The target was acyl carrier protein from Actinomycetes: MSTEVVVEVVAQLLDVDEEELTAQRPLAAIAGWDSVNSLRVLVYLERELNVSLDYERFVAAQTVGDLAAITADAQRAGARP

The starting antibody Fv, with heavy (HC) and light (LC) chains each numbered sequentially, was: VH: QVQLQQSGPRLVRPSQTLSLTCAISGDSISLSNIAWSWIRQSPSRGLEWLGRTRVGSRIRNYYAVSVKSRITVNPDTSRNQFTLQLNSVTPEDTALYYCARAPLRASKGRAIDYWGQGTLVTVSS VL: QSALTQPASVSGSPGQSITISCTGTSSDIGLFEFLSWYQQHPDKAPKVLLYDVSKRPSGVSSRFSGSKSGNTASLTISGLQAEDQADYHCSSPRLLFGYVFGGGTKLTVL

This is the structural model for those sequences.
């Protein structure tokens, strides 16, 4: 669930194939991953999932799997009420 | 030329299921970078996106929160078409319904580039 | 509840220029270049007029132009013609949950 959403957002925003976005894929290796596009990914994930992501963890993320974990943690926190 | 041809009943009674079909020509529903959507239009709510299907490497469907409990959008790859089912309709579901095609990639633009002809569905007893 | 705000109506005379505004959020307009405009004549389906803020599909007259500033996008129609009388909708994509639309603007050509 969280991994699929992250992969779809990244693929659509950066114009890359979903099949290349495995959990181990380094974010820096994804064509178009830069400071502007990473912010766009953050904004879209927060809006589409109605969650608040941990910004410090997001900036420190190195892989697609890292983004998925951050997203999953935020969904668990946001879904509690 | 991509064309979207809609079909289905125009009158539905309250509590029944609204069902519409969108047949695609000139393109394949199986393309992984295309979203196939249903959108409706009413005087009170204007244009309202309802849901979409994407076939790709796996089927991914997403639905608007307002109808999520009642809606299903199903692709039919063998017939190159997709359907809308909206359960438990009320008069508030009376609207002009469109099927629509849009690219999912930033480099292709994100506009809805093809629309069906529209089907006015009236929900009345 | 349109996520994008448009004026309900605008009017102009043949030959004049008019502008239709579309105001939203940074996530729908300001941060991204994905905003689209659709033209809809009575009893017809909408037709894409502009995409990516300012790009025209093949077959759309150069009289239609688009721009944005901050969280407001603008559609400008120059050399207004009677056939331009229609409804105009702005829209921004949301990646997983489709599209948001403005409430629409009815253009009257006097």
């Amino acid at each position: 669930m969280s991994t699929e959403v992250v992969v779809e957002v990244v693929a659509q925003l950066l114009d890359v194939d979903e099949e290349e976005l495995t959990a181990q894929r380094p974010l820096a290796a994804i064509a178009g991953w830069d400071s502007v596009n990473s912010l766009r990914v953050l904004v879209y994930l927060e809006r589409e999932l109605n969650v608040s992501l941990d910004y410090e963890r997001f900036v420190a993320a190195q892989t697609v799997g890292d983004l998925a974990a951050i997203t999953a943690d935020a969904q668990r926190a946001g879904a509690r009420p | 030329q991509v064309q979207l041809q809609q079909s289905g009943p125009r009158l539905v009674r309250p509590s029944q299921t609204l069902s519409l079909t969108c047949a695609i020509s000139g393109d394949s529903i199986s393309l992984s970078n295309i979203a196939w959507s249903w959108i409706r239009q009413s005087p009170s709510r204007g244009l309202e996106w309802l849901g979409r299907t994407r076939v790709g490497s796996r089927i991914r469907n997403y639905y608007a929160v307002s109808v999520k409990s009642r809606i299903t959008v199903n692709p039919d790859t063998s017939r190159n078409q997709f359907t809308l089912q909206l359960n438990s309709v009320t008069p508030e579901d009376t609207a002009l319904y469109y099927c629509a095609r849009a690219p999912l990639r930033a480099s292709k633009g994100r506009a809805i580039d093809y629309w069906g002809q529209g089907t006015l569905v009236t929900v009345s007893s | 509840q349109s996520a994008l705000t448009q004026p309900a109506s605008v009017s102009g005379s043949p030959g004049q220029s008019i502008t239709i505004s579309c105001t939203g959020t940074s996530s729908d307009i300001g941060l991204f270049e994905f905003l689209s405009w659709y033209q809809q004549h009575p009893d017809k389906a909408p037709k894409v007029l502009l995409y990516d803020v300012s790009k025209r599909p093949s077959g759309v007259s150069s009289r239609f132009s688009g721009s944005k500033s901050g969280n407001t996008a603008s559609l400008t129609i120059s050399g207004l013609q009677a056939e331009d009388q229609a409804d105009y909708h702005c829209s921004s994509p949301r990646l997983l949950f489709g599209y948001v639309f403005g409430g629409g603007t009815k253009l009257t050509v006097l």

All structures and binding effects described here were computed, not measured.

The first mutant combined HC Arg105Lys and LC Leu31Phe. The arginine had formed salt bridges with target Asp15 and Asp17, and the leucine had touched target Arg40 and Val43. When both substitutions entered the template (the best design so far), predicted binding was essentially unchanged, so neither was kept. The lysine bridged only to target Asp15, while the phenylalanine also reached target Leu39, possibly offsetting the loss.

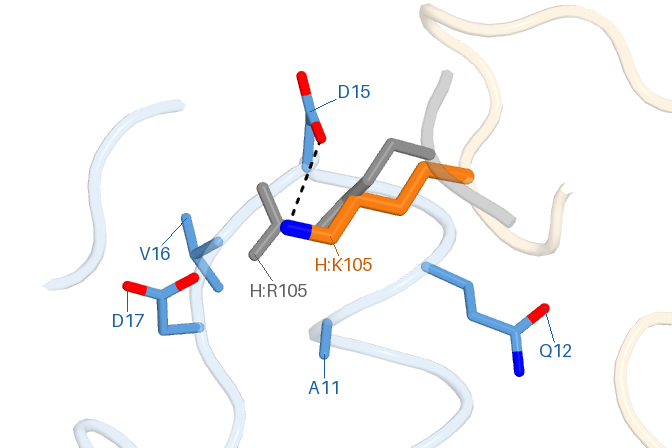
HC Arg105Lys near target Asp15, Val16 and Asp17, with the old side chain gray, the new one orange and target residues blue. Here and below, any dashes link polar atoms that lie close in one sampled model; the text goes by what most predictions agree on, which may be fewer bonds.

HC Arg60Asn, LC Ser27Asn and LC Phe97Ser replaced, respectively, a salt bridge partner of target Glu8, a residue whose backbone bonded to target Arg47, and a ring lying against target Glu48. Predicted affinity was classed as improved, and this mutant became the template. LC Asn27 added packing against target Arg47, while HC Asn60 and LC Ser97 only grazed their partners. The added packing may have helped, but no substitution was isolated.

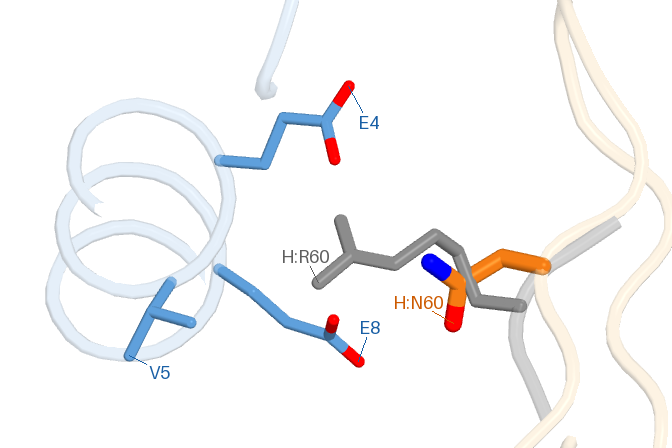
HC Arg60Asn beside target Glu4, Val5 and Glu8.

HC Arg52Gln altered a residue salt-bridged to target Glu8, and LC Leu96Thr one resting on target Val5, Glu8, Val9 and Glu48. With these tried, binding dropped, per the model, and the template stood. The glutamine made no lasting contact, and the threonine held only target Glu48. Losing both charge pairing and hydrophobic cover probably explained the decline.

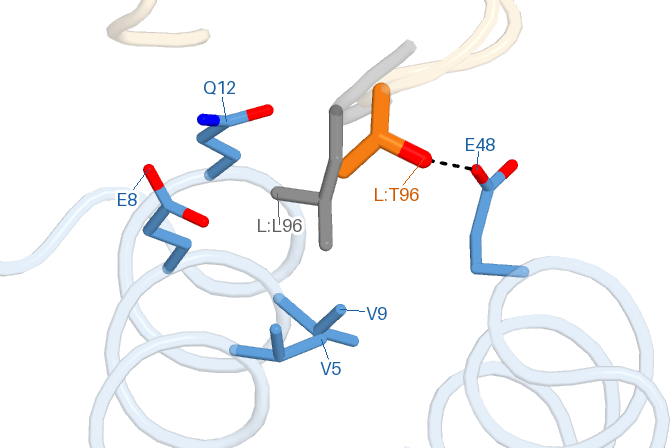
LC Leu96Thr with target Val5, Glu8, Val9 and Glu48.

LC Asp28Tyr, LC Glu33Trp and LC Arg94Gln came together. The aspartate had brushed target Arg47, the arginine had lain against it, and the glutamate had bridged to target Arg40 and hydrogen-bonded to target Tyr44. Affinity was estimated to be far lower than the template's, and the mutant was dropped. Both new aromatics leaned on target Val43, while the glutamine scarcely reached target Arg47. LC Phe32 lost its packing on target Val43 and Tyr44, suggesting crowding in addition to the lost polar bonds.

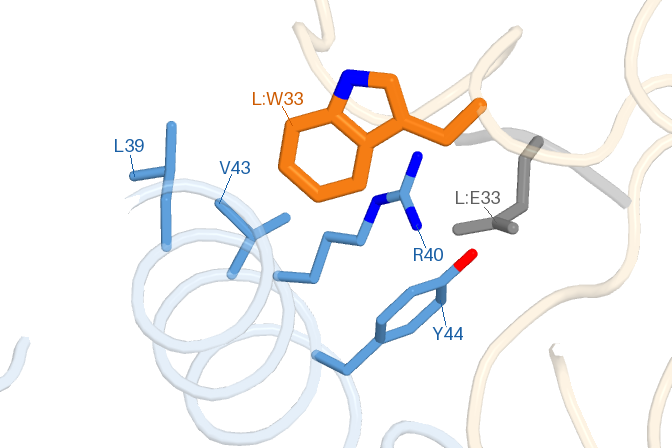
LC Glu33Trp near target Arg40, Val43 and Tyr44.

LC Leu96Pro changed only the CDR-L3 leucine that covered target Val5, Glu8 and Val9 and bonded through its backbone to target Glu48. The computed verdict was greatly improved binding, making this the template. The proline nestled against target Val9 and Glu48, its backbone now bonded to target Gln12, and HC Tyr62 gained packing on target Glu8 and Glu48. Proline may have fixed the loop in a favorable shape while remaining nonpolar, unlike threonine.

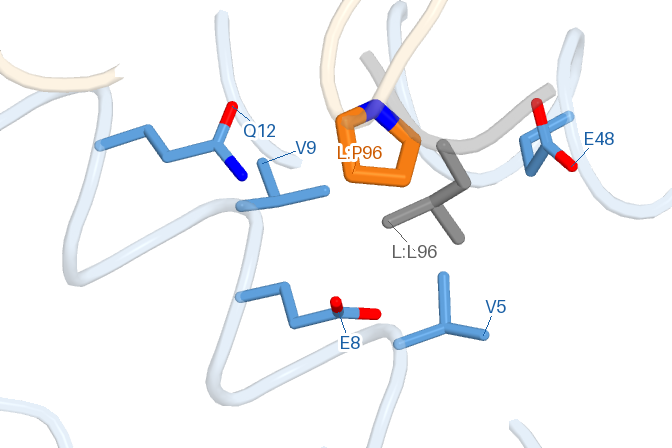
LC Leu96Pro among target Val9, Gln12 and Glu48.

HC Arg110Ser, LC Leu31Thr and LC Phe32Ser followed. The arginine had skimmed target Gln12, while the leucine and phenylalanine together covered target Leu39, Arg40, Val43 and Tyr44. The mutant was predicted to be a much worse binder than the template and was set aside. The HC serine had no stable contact and the new LC residues made only glancing ones, probably being too small and polar to cover this helix face.

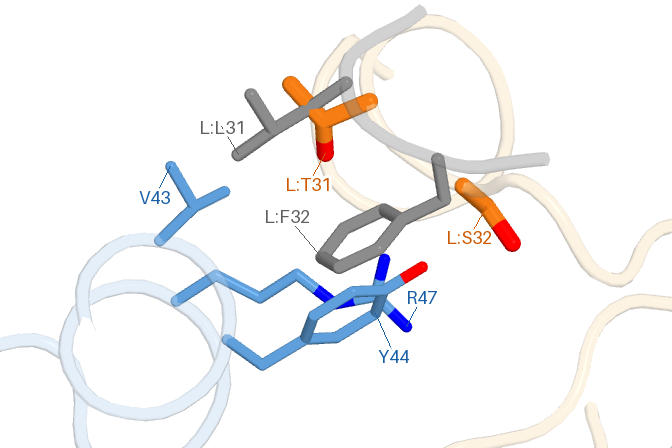
LC Leu31Thr and LC Phe32Ser near target Val43, Tyr44 and Arg47, with the old binder laid onto the new pose.

HC Ser107Glu replaced a hydrogen-bond partner of target Asp15, and LC Asn27Asp a residue touching target Val43 and Arg47. When they were introduced, modelled binding hardly changed, and the template was retained. The aspartate preserved the contacts of the similarly shaped asparagine. The glutamate did not engage the like-charged target Asp15, but HC Ala106 did, perhaps compensating.

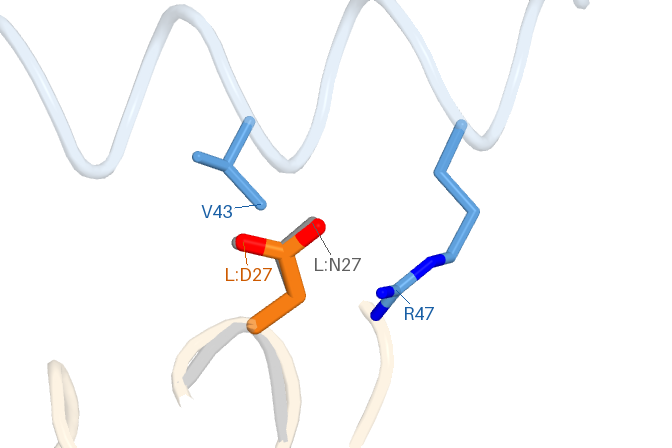
LC Asn27Asp beside target Val43 and Arg47.

HC Ile59Pro and HC Arg110Leu changed an isoleucine without persistent target contact and the arginine at the edge of target Gln12. The predicted affinity class was improved, and both were carried forward. Neither new residue touched the target steadily, although HC Arg58 gained packing against target Glu18. The contacts did not clearly explain the gain; a change in loop shape was possible.

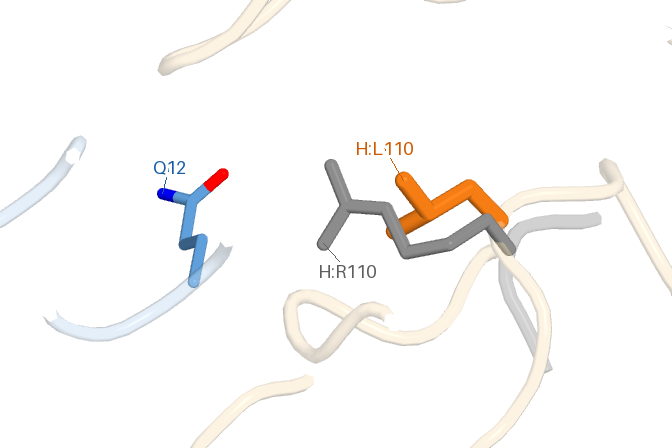
HC Arg110Leu with target Gln12.

HC Arg58Lys exchanged the CDR-H2 arginine that lay against target Glu18 and formed a salt bridge with it. Binding held steady, per the model, and the arginine stayed. The lysine found no regular partner, suggesting that this bridge contributed little.

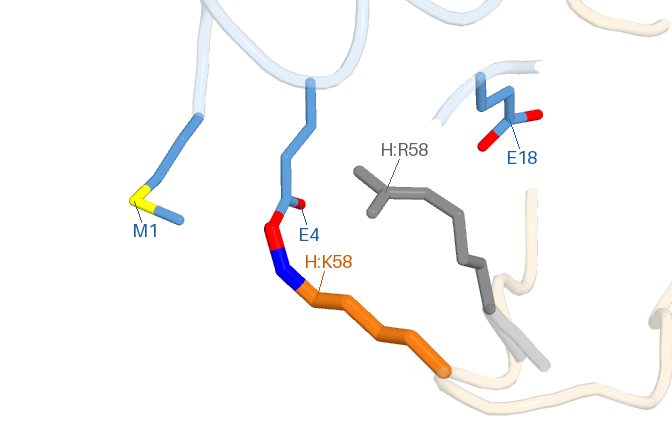
HC Arg58Lys near target Met1, Glu4 and Glu18.

HC Arg58His and HC Ser107Lys replaced partners of target Glu18 and Asp15, respectively. Estimated affinity was close to that of the template, which remained in place. The histidine touched target Glu18 and hydrogen-bonded to target Glu19, and the lysine formed a salt bridge with target Asp15. These exchanges of polar contacts apparently brought no net advantage.

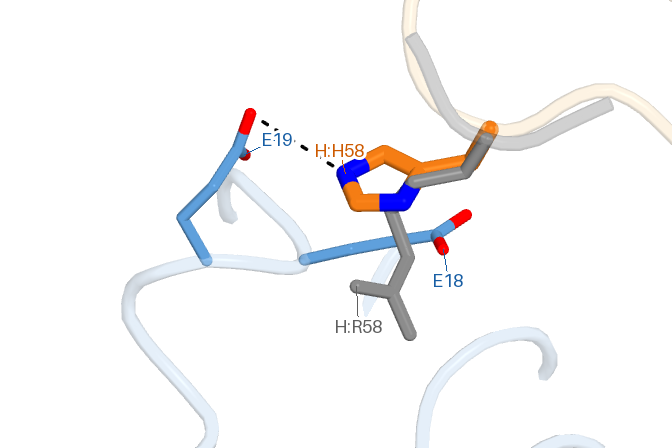
HC Arg58His beside target Glu18 and Glu19.

HC Arg58His, again at the contact with target Glu18, was next paired with HC Ala106Met. The alanine had sat against target Leu13 and shared a backbone hydrogen bond with target Gln12. The computed verdict was sharply worsened binding, and the pair was discarded. The methionine kept those contacts and the histidine again reached target Glu18 and Glu19, so contacts left the drop unexplained. Since histidine had been tolerated in the previous mutant, methionine's bulk was the likelier cause.

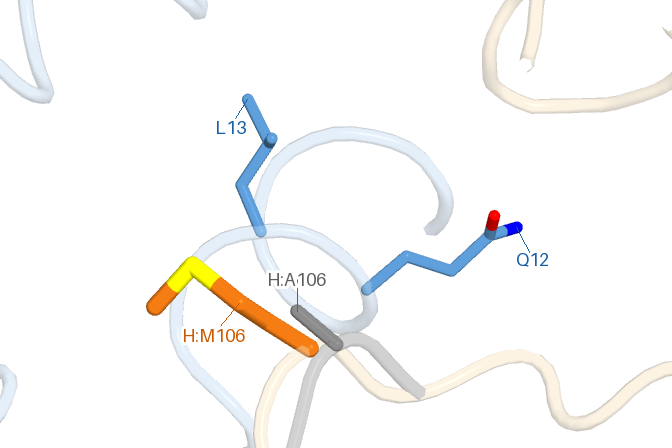
HC Ala106Met with target Gln12 and Leu13.

HC Leu104Thr and HC Ser107Phe altered residues touching target Gln12 and Asp15, respectively, while LC Leu31Val shortened the side chain on target Leu39 and Arg40. This mutant was modelled as a far poorer binder than the template and was not kept. It could not be placed reliably on the target, so its contacts were unknown. Reduced leucine packing or the missing serine hydroxyl might have contributed.

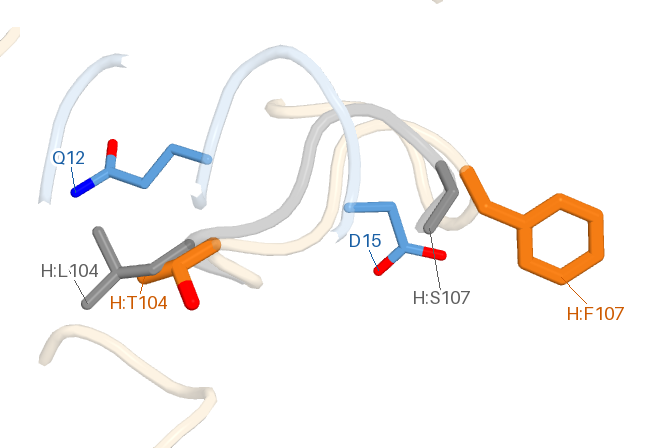
HC Ser107Phe and HC Leu104Thr near target Gln12 and Asp15, with the mutant laid onto the template's pose.

HC Arg52Tyr and HC Leu104His replaced the arginine paired with target Glu8 and the leucine resting on target Gln12. When both entered the template, predicted binding weakened greatly, and neither was retained. The bound arrangement was uncertain. Each position had also been changed in an earlier unfavorable mutant, hinting that the charge and the aliphatic packing mattered, though neither was tested alone.

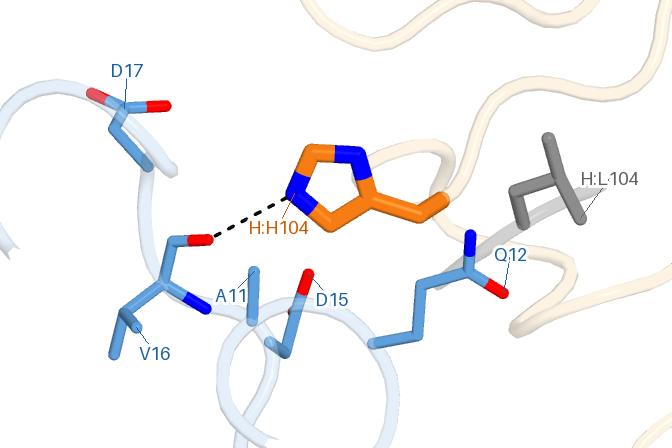
HC Leu104His near target Ala11, Gln12 and Asp15.

LC Asp28Ser changed a salt bridge partner of target Arg47, and LC Leu95Tyr a leucine set among target Gln12, Leu13 and Tyr44. Predicted affinity was classed as severely compromised, leaving the template as it was. No dependable structure of the complex emerged. Tyrosine may have been too large for the leucine's site, and serine lacked the charge for the bridge.

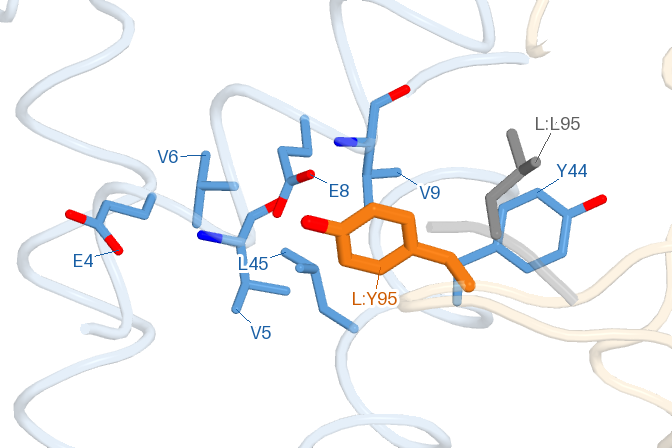
LC Leu95Tyr near target Val5, Val9 and Tyr44, with the mutant laid onto the template's pose.

HC Asn60Gly and HC Arg105Gln were combined. The asparagine had hydrogen-bonded to target Glu8, and the arginine had bridged to target Asp15 and bonded to the backbone of target Ala11 and Val16. Binding fell, per the model, and the mutant was dropped. The glycine lost contact, and the glutamine only hydrogen-bonded to target Asp15. Lysine had been tolerated at HC 105, so losing the charge plausibly contributed.

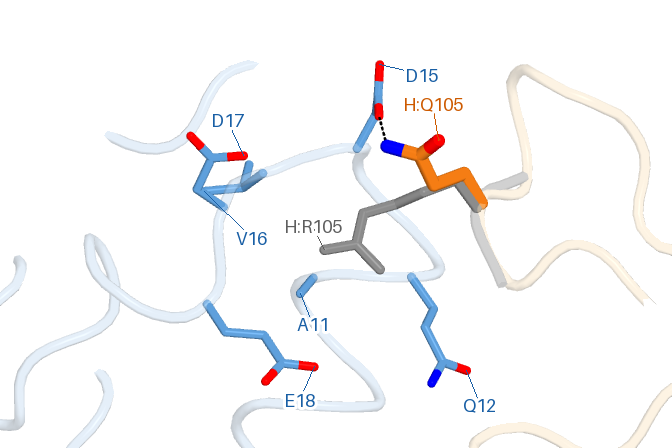
HC Arg105Gln with target Ala11, Asp15 and Val16.

HC Arg58Gly removed the side chain paired with target Glu18, and LC Phe32Leu replaced the ring covering target Arg40, Val43 and Tyr44. Affinity was estimated to be lower than the template's, and neither substitution was kept. Both new residues lacked sustained contact, and HC Asn60 lost its bond to target Glu8. Because HC 58 had tolerated losing its bridge before, the missing ring was the more likely cause.

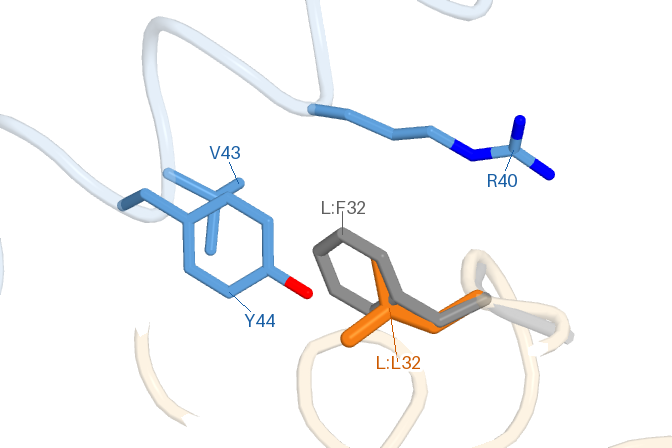
LC Phe32Leu beside target Arg40, Val43 and Tyr44.

The best design overall, predicted to bind far better than the start, carried HC Ile59Pro, Arg60Asn and Arg110Leu with LC Ser27Asn, Leu96Pro and Phe97Ser: VH: QVQLQQSGPRLVRPSQTLSLTCAISGDSISLSNIAWSWIRQSPSRGLEWLGRTRVGSRPNNYYAVSVKSRITVNPDTSRNQFTLQLNSVTPEDTALYYCARAPLRASKGLAIDYWGQGTLVTVSS VL: QSALTQPASVSGSPGQSITISCTGTSNDIGLFEFLSWYQQHPDKAPKVLLYDVSKRPSGVSSRFSGSKSGNTASLTISGLQAEDQADYHCSSPRLPSGYVFGGGTKLTVL

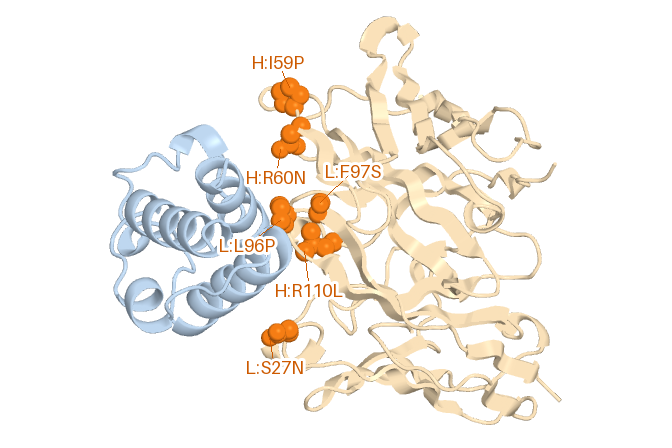
The whole final complex, with the target pale blue, the binder pale orange and side chains differing from the start as orange spheres.

The predictions favored positive charge facing the target's acidic patch, with HC Arg52 and HC Arg54 at target Glu8 and HC Arg105 at target Asp15. Around target Gln12 and Leu13, they favored aliphatic HC Leu104 and LC Leu95 and a small HC Ala106. The target helix spanning Leu39 to Arg47 was suited by hydrophobic LC Leu31, aromatic LC Phe32 and acidic LC Asp28. Proline at LC 96, against target Val9 and Glu48, gave the only predicted gain traceable to a single substitution.

HC 58 and HC 107 accepted other polar side chains, and arginine was dispensable at HC 60 and HC 110. Mostly on the evidence of combined substitutions, the predictions argued against neutralizing HC 52 or HC 105, shrinking LC 31 or LC 32, making HC 104 or LC 96 polar, and adding bulk at HC 106, LC 28, LC 33 or LC 95.